# Nanobody design against Francisella ribosomal protein uL24

The target is large ribosomal subunit protein uL24 from Francisella tularensis subsp. holarctica.

Target sequence: MNRLKKGDDVIVIAGKDKGRRGVVKSFAKGGSLVLVEGINIVKKHIKPNPNRGIEGGVVEKELPVDASNVAIFNPATEKADRVGYKFVDEKKVRYFKSNGELVDL

Starting nanobody, numbered sequentially: EVQLLESGGGEVQPGGSLRLSCAASGFTLSRSAMSWYRQAPGKQREWVSVIFTDGDTRYAESVKGRFTISRDNAKNTLYLQMSSLRAEDTAVYYCAKYSFYPYKPFFYWGQGTLVTVKP

Co-folded model of the target and the binder:
Amino acid sequence: MNRLKKGDDVIVIAGKDKGRRGVVKSFAKGGSLVLVEGINIVKKHIKPNPNRGIEGGVVEKELPVDASNVAIFNPATEKADRVGYKFVDEKKVRYFKSNGELVDL
Amino acid sequence: EVQLLESGGGEVQPGGSLRLSCAASGFTLSRSAMSWYRQAPGKQREWVSVIFTDGDTRYAESVKGRFTISRDNAKNTLYLQMSSLRAEDTAVYYCAKYSFYPYKPFFYWGQGTLVTVKP
């Protein structure tokens, strides 16, 4: 299970951006979608509207991806990983399941 | 005040053993997640091992089977038993305490103890 947080370094594990890394910006749809910096960029055509000062053209927009398509990135193993929890002083501490190193810090 | 004092470093031949100690004060060691890190010359600091409050231990792949983390709660001291030492184990070893106080996670660090495995 992916226990992701805003600010996590993640890697795309499925879809068109597979293999790309980014930082989690936000979540949508109760956490089922995740917005990741530089991931799922689409092009949108904006029609010119001189009366409103809109010149038109093509703009890029980041869209959320399915949270199941991303995983936490473990920099020590350079691979996708999973998050485990331990309690320290009644607070959850996140660790990388593959090797046990603490995620936060 | 939290203090961590490492000792037990020194020079050793390949295949040798050392035990590092980290004397802790200002907190109860068994109520904290405690880690060892090391830093070889010219390299980034790397994680070695952790012992969690429940006693679960984890190791970096490069040291698994050769190093054992442990603690003595009565002495408030963390240990790293190192065996089958290799040249690549040469580094300054740091004891680290995980903390959330006051608002975000960080480590308290000791000053480190040097381990040199002779060629």

Every structure and binding outcome described here is computed rather than measured.

## CDR3 and CDR2 contacts

F100Y leaves predicted binding about the same. Either CDR3 ring rests against target K91, and the added hydroxyl finds no new partner. The starting design remains the reference, the best design so far, on which each variant is built.

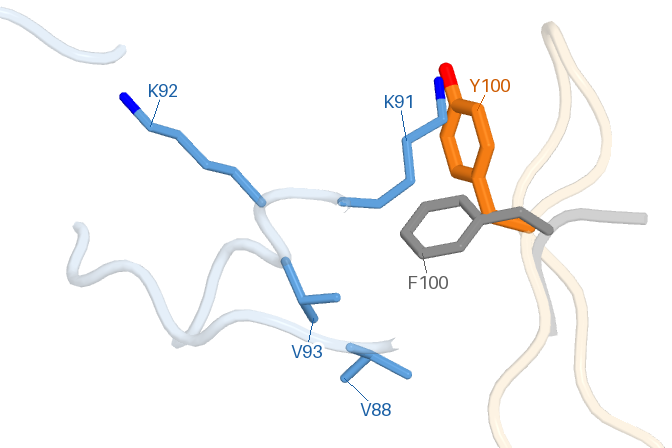
F100Y near target V88, K91 and V93, with the old side chain gray, the new one orange and target residues blue. Each close-up shows one of several predicted models, with close polar atoms joined by dashes; a bond that most other predictions lack is treated as absent in the text.

R58S is predicted to bind far worse. In CDR2, R58 hydrogen-bonds to target Y95 and lies against Y95 and G100, despite the nearby positive charge of target K86. With serine, no reliable binding mode emerges, perhaps because it is too short to cover this patch.

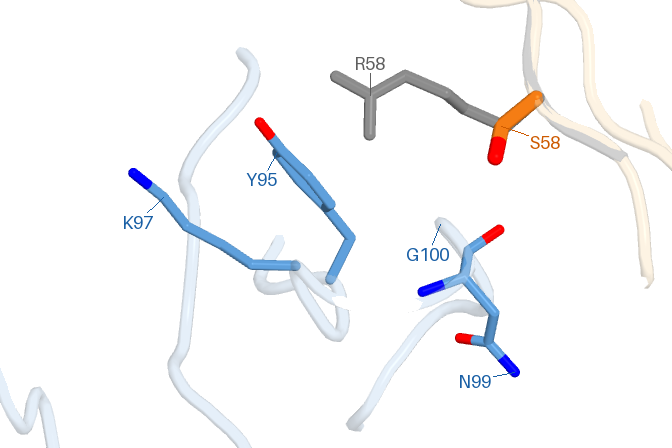
R58S overlaid on the reference pose, near target Y95, N99 and G100.

F107P is predicted to strengthen binding greatly and is carried into the new reference. The CDR3 phenylalanine contacts target L102 and L105, whereas proline only grazes L105. Elsewhere, binder R58 gains a hydrogen bond to the backbone of target K97, and binder F100 meets target D89, hydrogen-bonding through its own backbone. Binder F52 loses target Y95, while binder T53 loses target V88 and its hydrogen bond to the F87 backbone. Proline may help by reshaping the loop and resettling the interface.

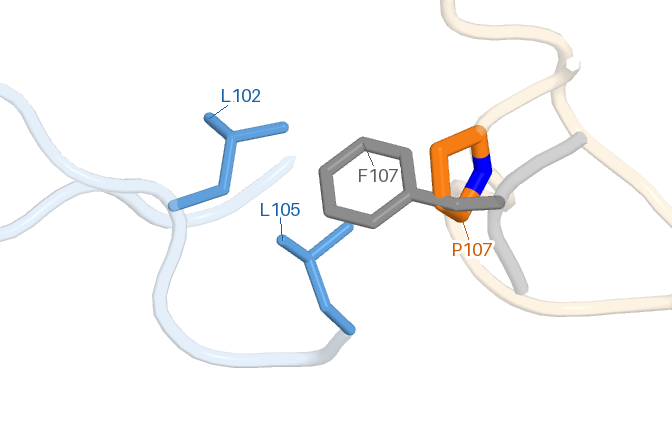
F107P beside target L102 and L105.

## The CDR loops and the target's hydrophobic patch

A33V+F52H+S99M ranks far worse and cannot be placed reliably on the target. In the reference, F52 lies against target K86 and L102, while binder A33 and S99 skim the area around target V88. A more polar ring or crowding at the two small residues could be responsible.

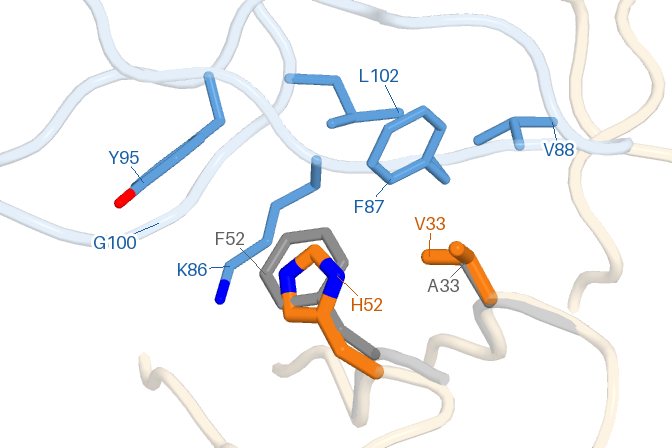
F52H and A33V overlaid on the reference pose, near target K86, V88 and L102.

Predicted affinity is much lower for F52D+P105W+P107I, whose docking is uncertain. It puts a charge where binder F52 meets target L102, reverses the gain of a proline at 107, and replaces binder P105, which nestles against target V93, L102, D104 and L105. These effects cannot be separated.

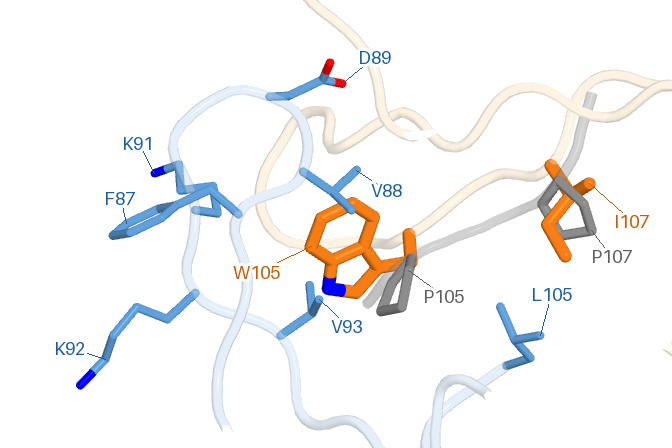
P105W and P107I overlaid on the reference pose, near target V88, V93 and L105.

Y59L+F100W+K104N is predicted to impair binding severely, leaving no dependable pose. Binder Y59 only brushes target N99, as binder K104 does target D104 and L105. F100 is more involved, contacting target D89, K91 and V93, so tryptophan's bulk is one possible cause.

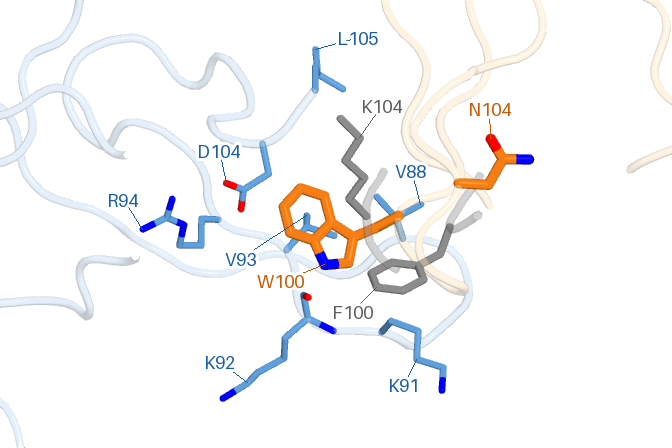
F100W and K104N overlaid on the reference pose, near target K91, V93 and D104.

D54Y+S99Y+F100E also ranks far worse, with no settled complex. It removes the salt bridge from binder D54 to target K86, enlarges S99 beside target V88, and swaps the F100 ring for an acid that target D89 might repel.

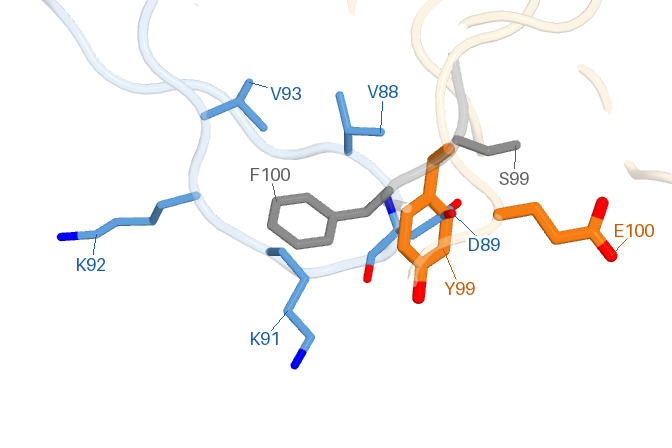
F100E and S99Y overlaid on the reference pose, near target V88, D89 and K91.

## CDR3 and its surroundings

Y103D is predicted to weaken binding sharply. Binder Y103 has no consistent target contact, so the contacts do not explain why the variant lacks a reliable pose. The tyrosine may support the shape of CDR3.

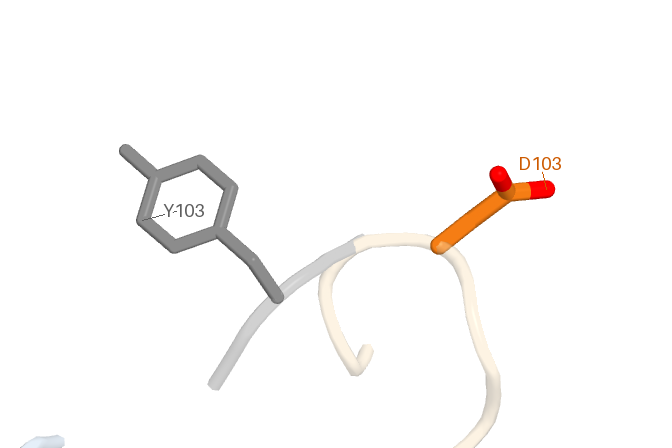
Y103D overlaid on the reference pose, with no target residue close enough to draw.

With Y59W+K97R+Y98F, predicted affinity is far lower and the placement is unresolved. Binder Y98 normally sits against target V88, L102 and L105, while binder Y59 and K97 lightly touch target N99 and D89, respectively. Preserving aromatic character and charge is not enough in this combination.

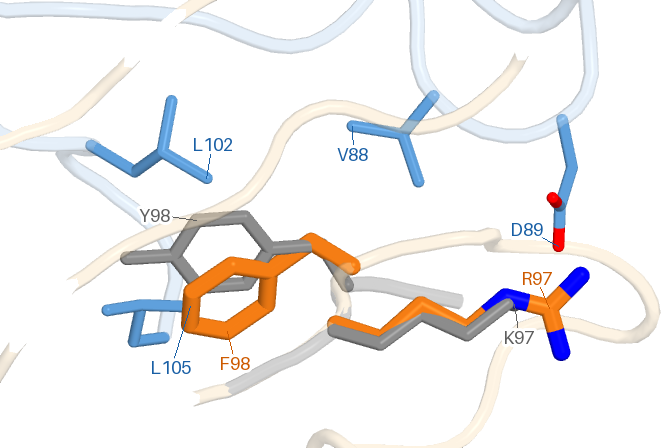
Y98F and K97R overlaid on the reference pose, near target V88, D89, L102 and L105.

Y98R+F100L+K104Y is predicted to bind much worse and yields no trustworthy pose. Both binder rings facing target V88, V93 and L102 disappear, and the peripheral K104 loses its charge. Arginine plausibly suits this nonpolar surface poorly, though its effect is not isolated.

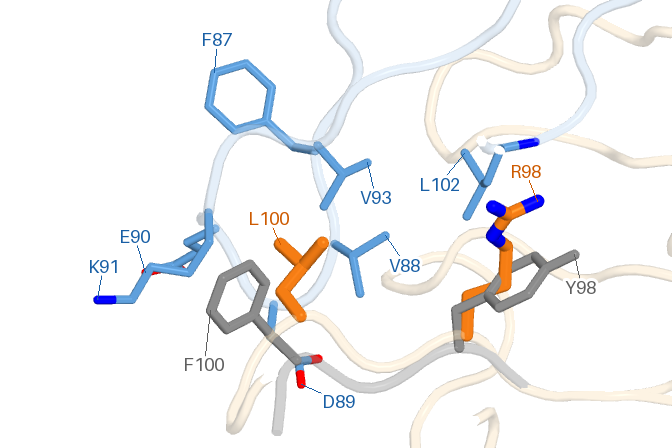
F100L and Y98R overlaid on the reference pose, near target V88, K91, V93 and L102.

Y98F+S99T+K104M ranks far worse, again without a clear binding mode. Binder Y98 loses its hydroxyl, S99 gains a methyl group near target V88 and D89, and binder K104 loses its charge near target D104. Y98F is now common to two poor variants, but has companions in both.

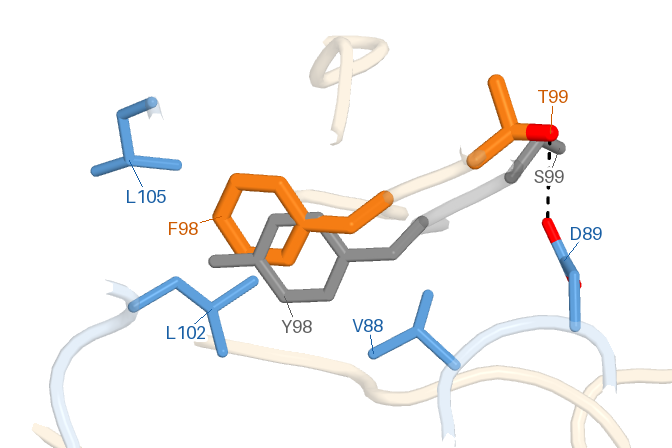
Y98F and S99T near target V88, D89, L102 and L105.

K97N alone is predicted to impair binding greatly. Binder K97 only grazes target D89 in the reference, yet asparagine leaves the pose uncertain. A long, positive side chain near that acid may matter more than the light contact suggests.

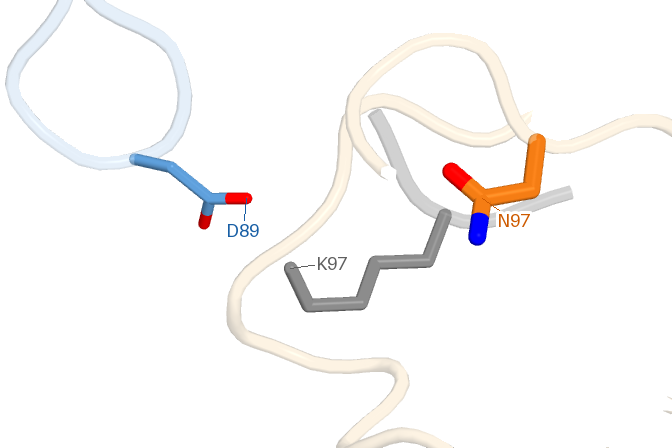
K97N beside target D89.

A33M+Y98M+F100W has much lower predicted affinity, although its contacts remain defined. Binder M33 reaches target V88 and L102, M98 keeps target L102 and L105 but loses V88, and W100 gains target V88 while giving up D89 and its hydrogen bond. Binder P107 settles against target L105, and binder F52 loses target L102. The new nonpolar contacts apparently do not repay the losses.

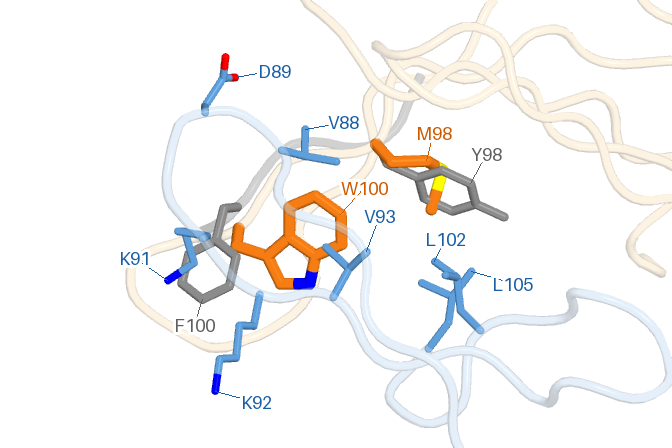
F100W and Y98M near target V88, D89, V93, L102 and L105.

Y98H is predicted to bind far worse, with no reliable placement. Histidine is smaller and more polar than tyrosine, and probably covers target V88, L102 and L105 less well.

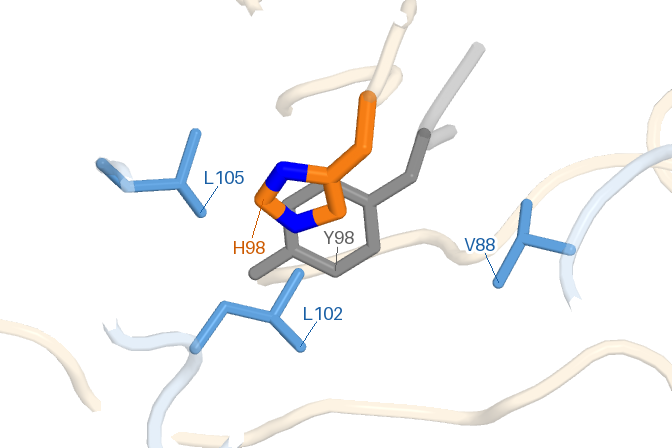
Y98H beside target V88, L102 and L105.

## CDR2 and the patch around target Y95

S32A+R58Y+F106N is predicted to improve binding and becomes the reference. Binder Y58 keeps arginine's contacts with target N99 and G100, and trades the hydrogen bond to the target K97 backbone for contact with target Y95. Binder D56 loses its packing against target K86. Neither position 32 nor 106 touches the target steadily, before or after. Aromatic packing at 58 is a plausible explanation, but the gain belongs to the three mutations together.

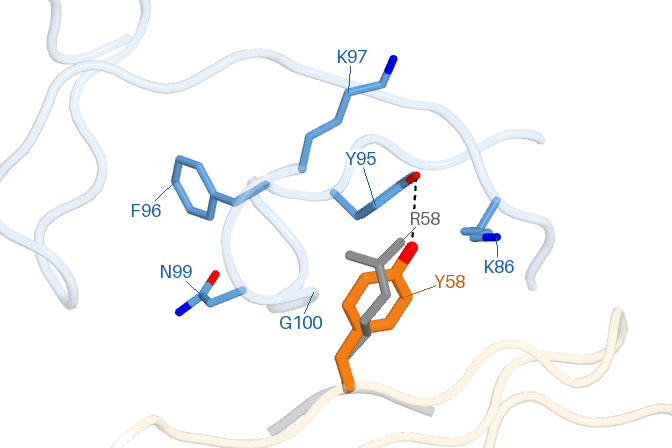
R58Y near target Y95, K97, N99 and G100.

Y58Q ranks far worse than this new reference. It removes the ring lying against target Y95, N99 and G100, and the pose becomes unreliable. Glutamine may lack the broad, flat surface that both tyrosine and arginine offer.

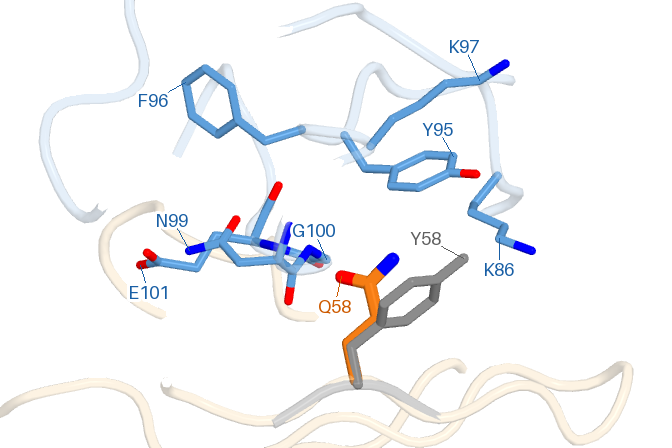
Y58Q overlaid on the reference pose, near target Y95, N99 and G100.

V50L+Y58N+P107W is predicted to weaken binding greatly and gives no dependable complex. Besides losing the Y58 ring, it enlarges binder V50 and P107, which skim target G100 and L105, respectively. Lost packing, crowding or a changed loop shape could each contribute.

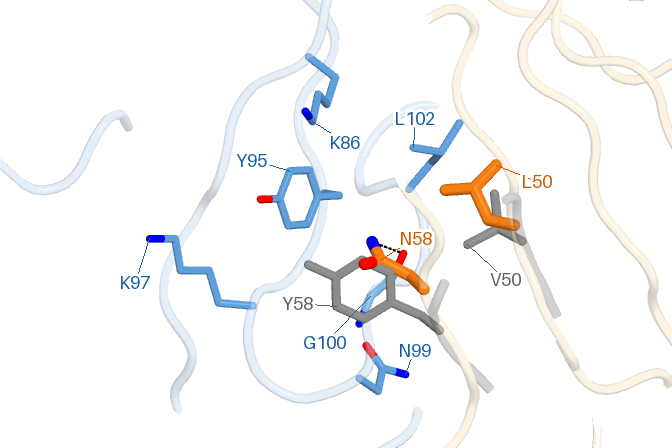
Y58N and V50L near target Y95, G100 and L102.

## The interface as a whole

The best design carries S32A+R58Y+F106N+F107P and ranks far better than the start, with a confidently predicted interface.

Final sequence: EVQLLESGGGEVQPGGSLRLSCAASGFTLSRAAMSWYRQAPGKQREWVSVIFTDGDTYYAESVKGRFTISRDNAKNTLYLQMSSLRAEDTAVYYCAKYSFYPYKPNPYWGQGTLVTVKP

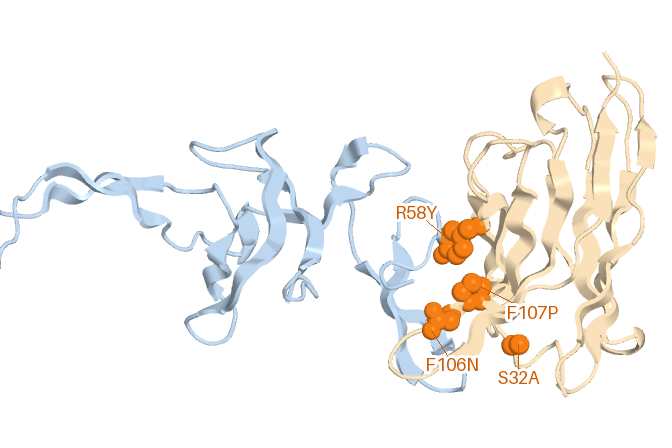
The final complex, with the target pale blue, the binder pale orange and side chains that differ from the start as orange spheres.

The predictions favor a binder that covers the target's hydrophobic patch with rings. In CDR3, Y98 and P105 together cover target V88, V93, L102 and L105. F100 adds contact with target K91 and V93 and a backbone hydrogen bond to target D89; tyrosine does about as well there in the starting design. Binder F52 meets target K86 and L102, Y58 covers target Y95, N99 and G100, and framework W47 rests on the target's N99 to E101 loop.

Complementary charges complete the modelled interface, with binder D54 and D56 forming salt bridges to target K86, and binder K97 to target D89. The predictions also favor proline at binder position 107 and keeping tyrosine at 103, despite little or no direct contact. They disfavor serine or glutamine at 58, asparagine at 97, histidine at 98 and aspartate at 103. Added bulk at 33, 99, 100 or 105 and polar replacements at 52 also merit caution, although that evidence comes only from combined mutations.